Researcher: The target is a DUF1905 domain-containing protein from Bacteroidota.

Target sequence: MVSFIATLLQFDKQGEKTGWTYIEIPADIAGKIKPGNKKSFRVKGKLDNFSIKAVSVLPMGGGNFILAVNATMRKGIGKRKGAMVKVQLQEDKAEIKLNADLLACLQEDPDAQTHFNKLPKGHQQYFSKWIESAKTEPTKTNRLTKALVALGKGWGFSEMMRAAKKDKEGF

Starting nanobody, numbered sequentially along the chain: EVQLVESGGGLVQPGGSLRLSCVGSGRNYRLPNVGWYRQAPGQEPEFLARIIGDDFTAYADSVKGRFTISRDLAKSTVYLQMDYLKPEDTAVYYCNAVDAETNEDAWGQGTQVTVSS

Backbone model:
Amino acid sequence: MVSFIATLLQFDKQGEKTGWTYIEIPADIAGKIKPGNKKSFRVKGKLDNFSIKAVSVLPMGGGNFILAVNATMRKGIGKRKGAMVKVQLQEDKAEIKLNADLLACLQEDPDAQTHFNKLPKGHQQYFSKWIESAKTEPTKTNRLTKALVALGKGWGFSEMMRAAKKDKEGF
Amino acid sequence: EVQLVESGGGLVQPGGSLRLSCVGSGRNYRLPNVGWYRQAPGQEPEFLARIIGDDFTAYADSVKGRFTISRDLAKSTVYLQMDYLKPEDTAVYYCNAVDAETNEDAWGQGTQVTVSS
């Protein structure tokens, strides 16, 4: 667990209003959390007394990172841009929770599995989250089927969604 | 949801240039934070460049001075200009957009860049 003080920053540029609130994680602090790492990773800990987990930190080059402080976090700490926040972070090494049915089906489809394993981790999770977000079992099964067909064709998630819309027109 | 499409990849000789495009669409197509990554076979994606808002940019040391990220907000497009390309730049290039409020991200399908004689 690494502790430091950070200022809540908001991206303000002439003529631009993003509303993006973040804290900077300098390279020396990031190196204490996950030594030798320059790729995005997940953290857990606290902003003041507000607990966070599974939050991605994003690389900015040179070993520096940022952590987005969303509306839920800001409400939890009761602070806005310019305020100082006590930050306590460690790497969140929790295993990636990919949809179990997707993984099981991929084991039976070597071509789809090979393609899936080549995708970036975030892209893998996009398929999994989409399947899990289904509120009914028929919708979940339909999404699983579409994902497997697309992965067997060597497609990514965006390609699958575009092709699925076109295929509906053909039915 | 956000949908991203990369384009502009291809075969190029060492020392050449390519310009990649990442076009966003959907409900939140104005993406305040877009990053470019590349992935060689069997490796984790490598961060290359990031643009936040209109013109705040950051680069990995490996591409600083050779790659330039930019955006056209009217077209919902982020560009990666790649100059002085080397064989080691051969990879699939992905754009990634992150929603600051939901912490959800979106990835494009990737575009292949091959630098070879």

Modeller: All structures and binding effects here are computed predictions, not measurements.

Researcher: The first step pairs N33E in the binder's CDR1 with V98N in CDR3. What do the original residues touch?

Modeller: Both rest against the target's W20, and V98 also meets its L58. Predicted binding is much weaker, and no reliable binding arrangement emerges. This nonpolar patch may tolerate added charge or polarity poorly, though either mutation could be responsible. The parent sequence stays.

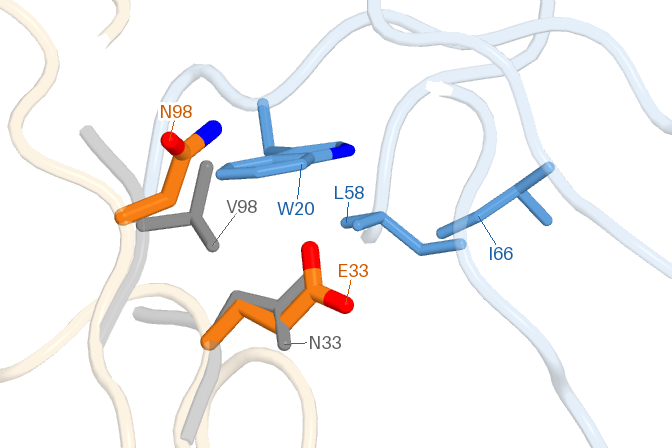
N33E and V98N, laid onto the earlier pose near W20, L58 and I66, with old side chains gray, new ones orange and target residues blue. These views use one predicted model apiece and draw its polar contacts as dashes; a bond that most other predictions lack is treated as absent in the text.

Researcher: What about N33F, with A58G in CDR2?

Modeller: N33 starts against the target's W20, and A58 against its M60. The pair makes predicted binding stronger and enters the parent sequence. F33 reaches the target's Y22, I66 and A68, while G58 only grazes M60. The binder's I52 trades F11 for Y22 and I66, and its D54 forms a salt bridge with K13. An aromatic ring plausibly suits this hydrophobic surface, but this step cannot divide the credit.

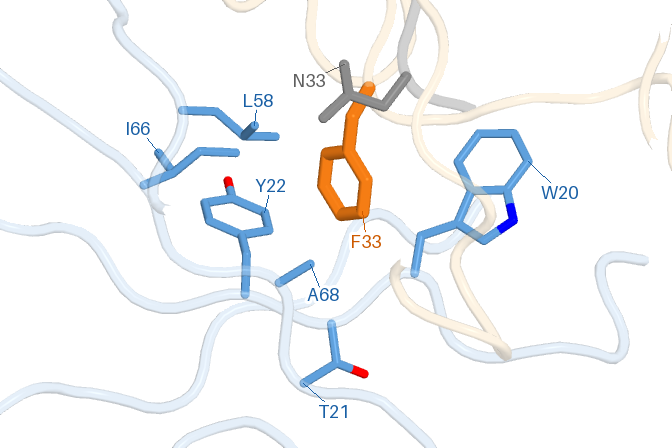
N33F beside the target's W20, Y22, L58, I66 and A68.

Researcher: Next is D105E, in CDR3.

Modeller: D105 hardly reaches the target's Y126. Predicted binding is essentially unchanged, so the parent sequence keeps aspartate. E105 gains a hydrogen bond to Y126, but through its backbone, which may explain why a longer side chain adds little.

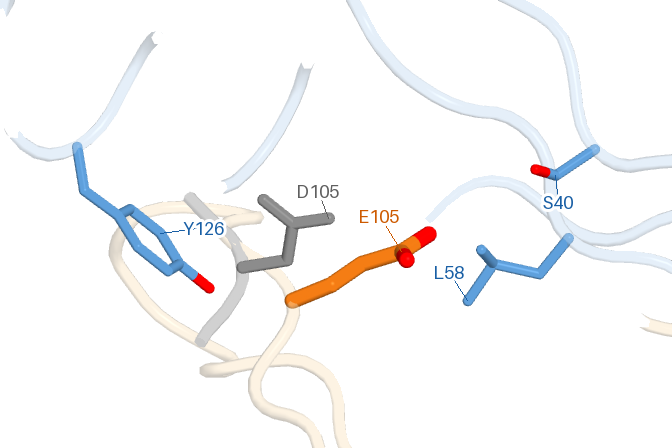
D105E with the target's S40, L58 and Y126.

Researcher: And R50M with G53M, both in CDR2?

Modeller: R50 lies against the target's L58 and M60 and hydrogen-bonds to the P59 backbone. G53 skims F11 and W20. Here predicted binding is much weaker, and neither mutation is kept. M50 preserves the packing without the hydrogen bond, and M53 meets F11. Losing arginine's polar tip could be costly, as could restricting the loop at a glycine.

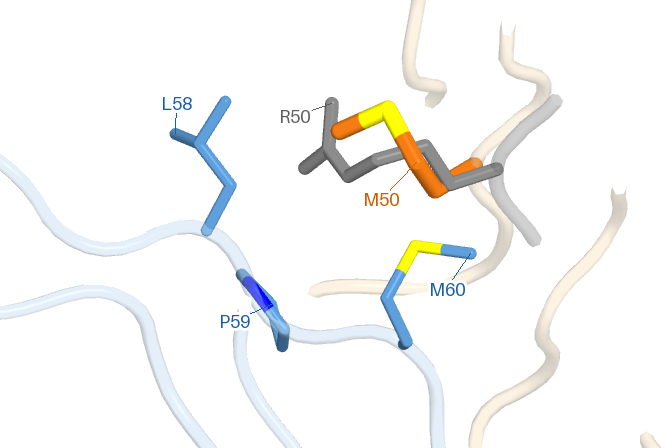
R50M beside the target's L58, P59 and M60.

Researcher: Suppose F33V comes with V98F.

Modeller: F33 covers the target's Y22, I66 and A68, and V98 touches L58. Predicted binding becomes stronger, so both join the parent sequence. V33 contacts only W20, while F98 spans S56 and L58. New hydrogen bonds link the binder's Y59 backbone to the M60 backbone, and its A100 backbone to N70. The larger ring at 98 may cover the target's strand better, though the two mutations are not separated here.

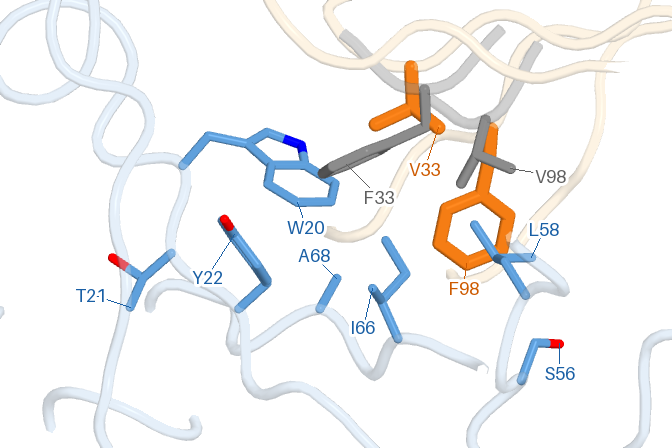
F33V and V98F among the target's W20, Y22, S56, L58, I66 and A68.

Researcher: How do R50Y and E101W fare?

Modeller: R50 holds the target's L58, P59 and M60, while E101, in CDR3, touches N70 and hydrogen-bonds to the A71 backbone. With both replaced, predicted binding is far weaker, and the parent sequence stands. There is no dependable model of the complex to inspect. Bulky rings may be poor substitutes for flexible, charged side chains at one or both sites.

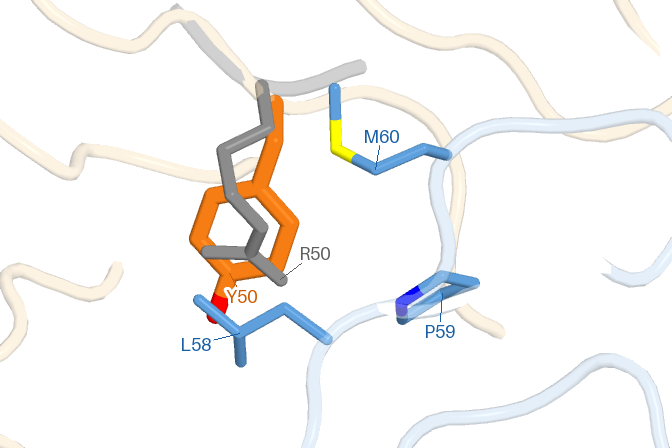
R50Y near the target's L58, P59 and M60.

Researcher: Then I52F in CDR2, together with F98M.

Modeller: I52 nestles among the target's F11, W20, M60 and I66, and F98 lies on S56 and L58. The result is much weaker predicted binding, so both are dropped. F52 gains Y22 but loses M60, and M98 retains only L58. Both remain hydrophobic, which suggests that shape matters too.

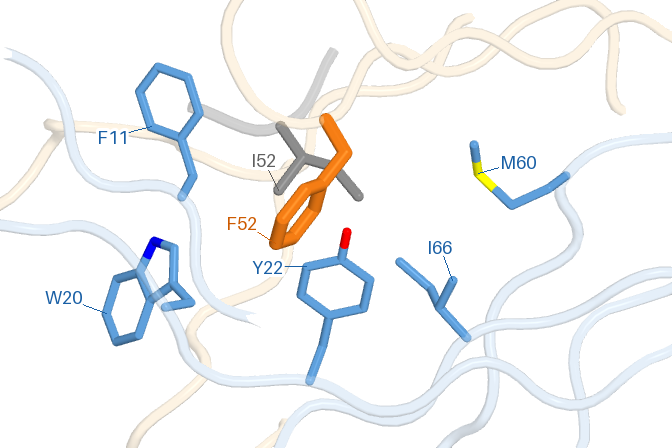
I52F among the target's F11, W20, Y22, M60 and I66.

Researcher: What does A100G do alone?

Modeller: This CDR3 alanine touches the target's W20, and its backbone bonds to N70. Predicted binding stays about level, leaving the parent sequence as it is. G100 makes only glancing contacts, but the binder's E101 gains a backbone hydrogen bond to N70 and a salt bridge with R74, perhaps compensating.

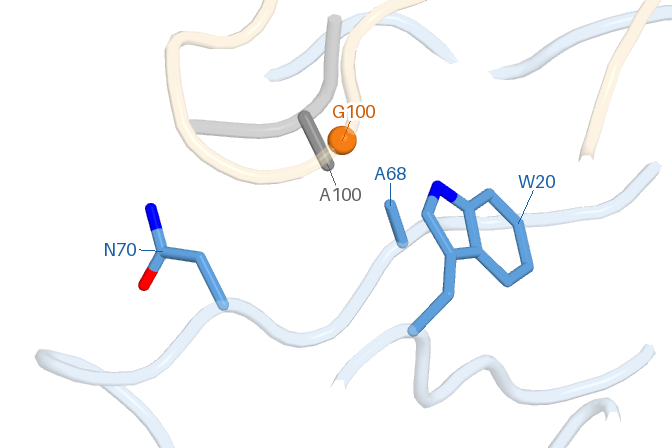
A100G near the target's W20, A68 and N70.

Researcher: Now F56R in CDR2, plus F98L.

Modeller: F56 sits against the target's Y22 and M60, and F98 against S56 and L58. There is little change in predicted binding, and neither is adopted. R56 keeps M60 and forms a salt bridge with E24, while L98 keeps L58 alone. The new charge pairing might offset the lost aromatic packing.

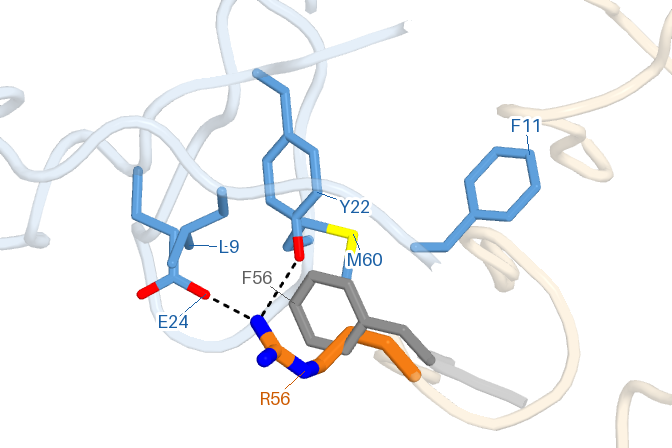
F56R with the target's F11, Y22, E24 and M60.

Researcher: What if R50W and F56W put tryptophan at both positions?

Modeller: R50 has its contacts with the target's L58, P59 and M60, and F56 with Y22 and M60. Predicted binding is much weaker, so the parent sequence is retained. W50 still hydrogen-bonds to the P59 backbone and adds I66, and W56 reaches F11, W20, Y22 and I66. However, the binder's F47 and I52 lose M60, and its E44 loses a salt bridge with K39. The large rings may displace useful neighbours, and that hydrogen bond does not rescue the pair.

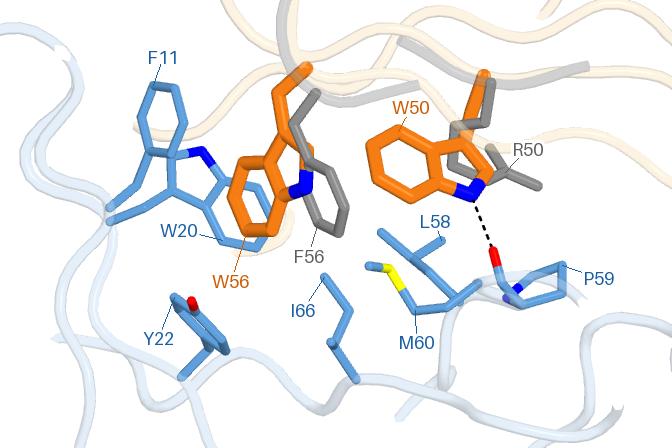
R50W and F56W among the target's F11, W20, Y22, L58, P59, M60 and I66.

Researcher: Take G58D with D105Q.

Modeller: The binder's G58 just brushes the target's M60, as D105 does Y126. This pair leaves predicted binding far weaker and is set aside. The binder shifts, and its framework residue F47 loses P59 and M60. D58 barely reaches P59 and G61, while Q105 bonds to Y126 through its backbone. Since glutamate at 105 is tolerated, an acid beside the nonpolar M60 patch is the likelier cause, though that is an inference.

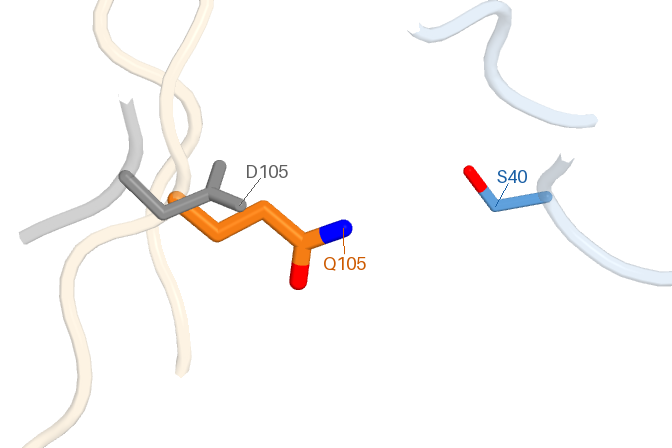
D105Q with the target's S40.

Researcher: How about P32T in CDR1 with G58Y?

Modeller: P32 leans on the target's W20, and G58 has only its faint M60 contact. Predicted binding comes out weaker, and the parent sequence is unchanged. T32 has no lasting contact. Y58 reaches F11 and M60, but the binder's I52 loses M60 and I66. Either the missing proline contact or crowding by tyrosine could explain it.

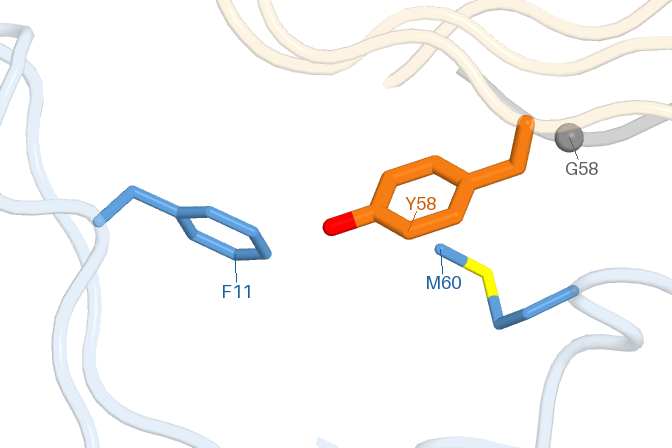
G58Y beside the target's F11 and M60.

Researcher: And P32Y with F98L?

Modeller: P32 contacts the target's W20, and F98 its S56 and L58. These give weaker predicted binding and are not carried forward. Y32 finds no stable partner, and L98 touches only L58. Both proline replacements lose W20, hinting that its compact ring fits there, but F98L may also contribute.

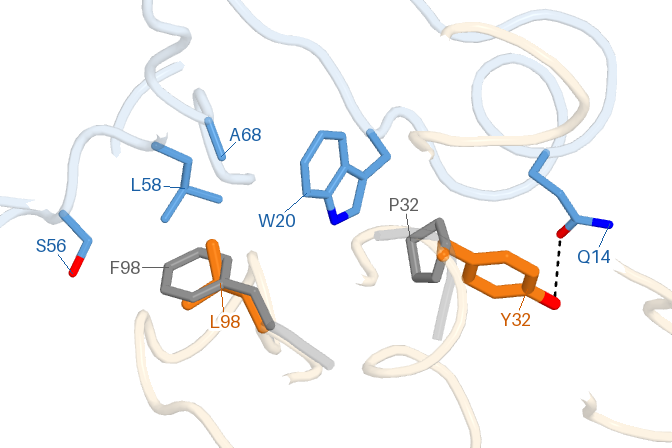
P32Y and F98L with the target's Q14, W20, S56, L58 and A68.

Researcher: What happens with F56Y and G58W?

Modeller: F56 rests on the target's Y22 and M60, with G58 at the edge of M60. Predicted binding is much weaker, so the parent sequence holds. Y56 moves to F11, and W58 lies against M60. The binder's Y59 loses its backbone hydrogen bond with M60, and I52 loses I66. Bulk at 58 may keep the two backbones apart, although F56Y could share the blame.

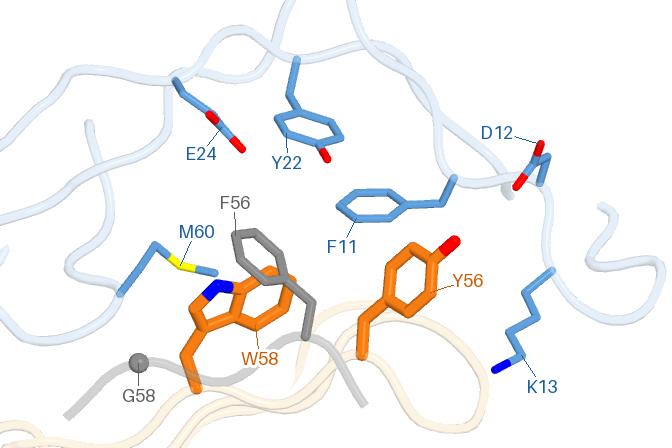
F56Y and G58W near the target's F11, Y22, E24 and M60.

Researcher: What about V33F by itself?

Modeller: V33 touches just the target's W20. Predicted binding is stronger, and the mutation enters the parent sequence. F33 contacts Y22, L58, I66 and A68, and the binder's I52 regains Y22. The ring probably fills this hydrophobic patch better than valine. The sequence now differs from the N33F and A58G design only by V98F, which points to F98 as the source of the earlier paired gain.

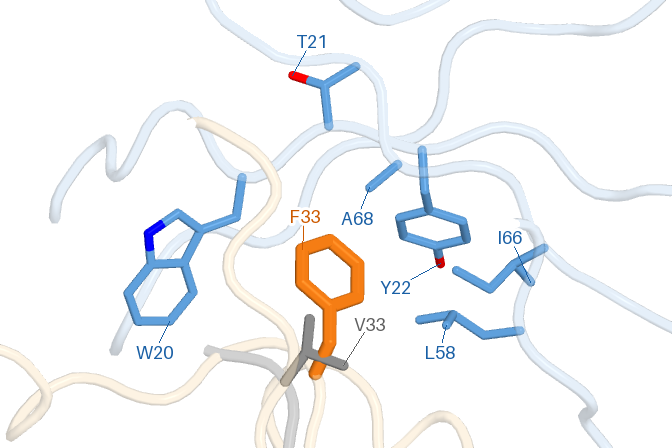
V33F among the target's W20, Y22, L58, I66 and A68.

Researcher: Which design is best overall?

Modeller: This one, carrying N33F, A58G and V98F. Its predicted binding is much stronger than the starting nanobody's, and its interface is modelled with confidence.

Final sequence: EVQLVESGGGLVQPGGSLRLSCVGSGRNYRLPFVGWYRQAPGQEPEFLARIIGDDFTGYADSVKGRFTISRDLAKSTVYLQMDYLKPEDTAVYYCNAFDAETNEDAWGQGTQVTVSS

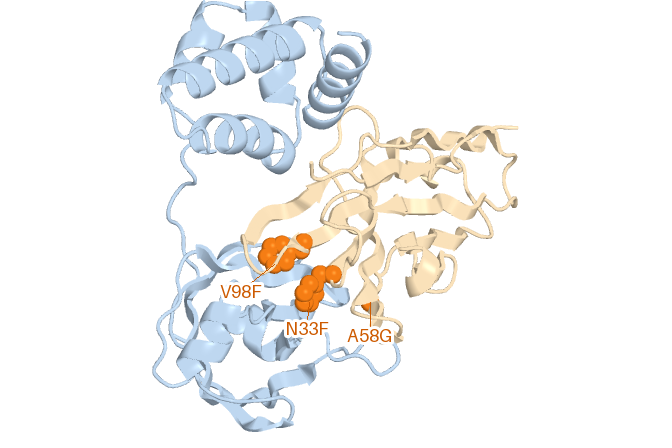
The final complex, with the target pale blue, the binder pale orange and side chains that differ from the start as orange spheres.

Researcher: So what does this target want from a binder?

Modeller: The predictions favor hydrophobic coverage of the target's Y22, L58, M60, I66 and A68. The clearest evidence supports phenylalanine at binder positions 33 and 98. F47, I52 and F56 complete that surface, with P32 against the target's W20. Position 56 may also accept arginine, facing the target's E24.

Polar contacts surround this core. The binder's R50 and Y59 bond to the target's backbone at P59 and M60, and E101 to that of A71. The binder's backbone at 105 to 107 bonds to Y126, and W107 packs against that helix. A100G and D105E make little predicted difference.

The predictions favor keeping position 58 small, and disfavor replacing R50 or P32, putting charged or polar residues at 33 and 98, or crowding CDR2 with larger rings. Those cautions come from paired mutations, so the blame on any one residue remains uncertain.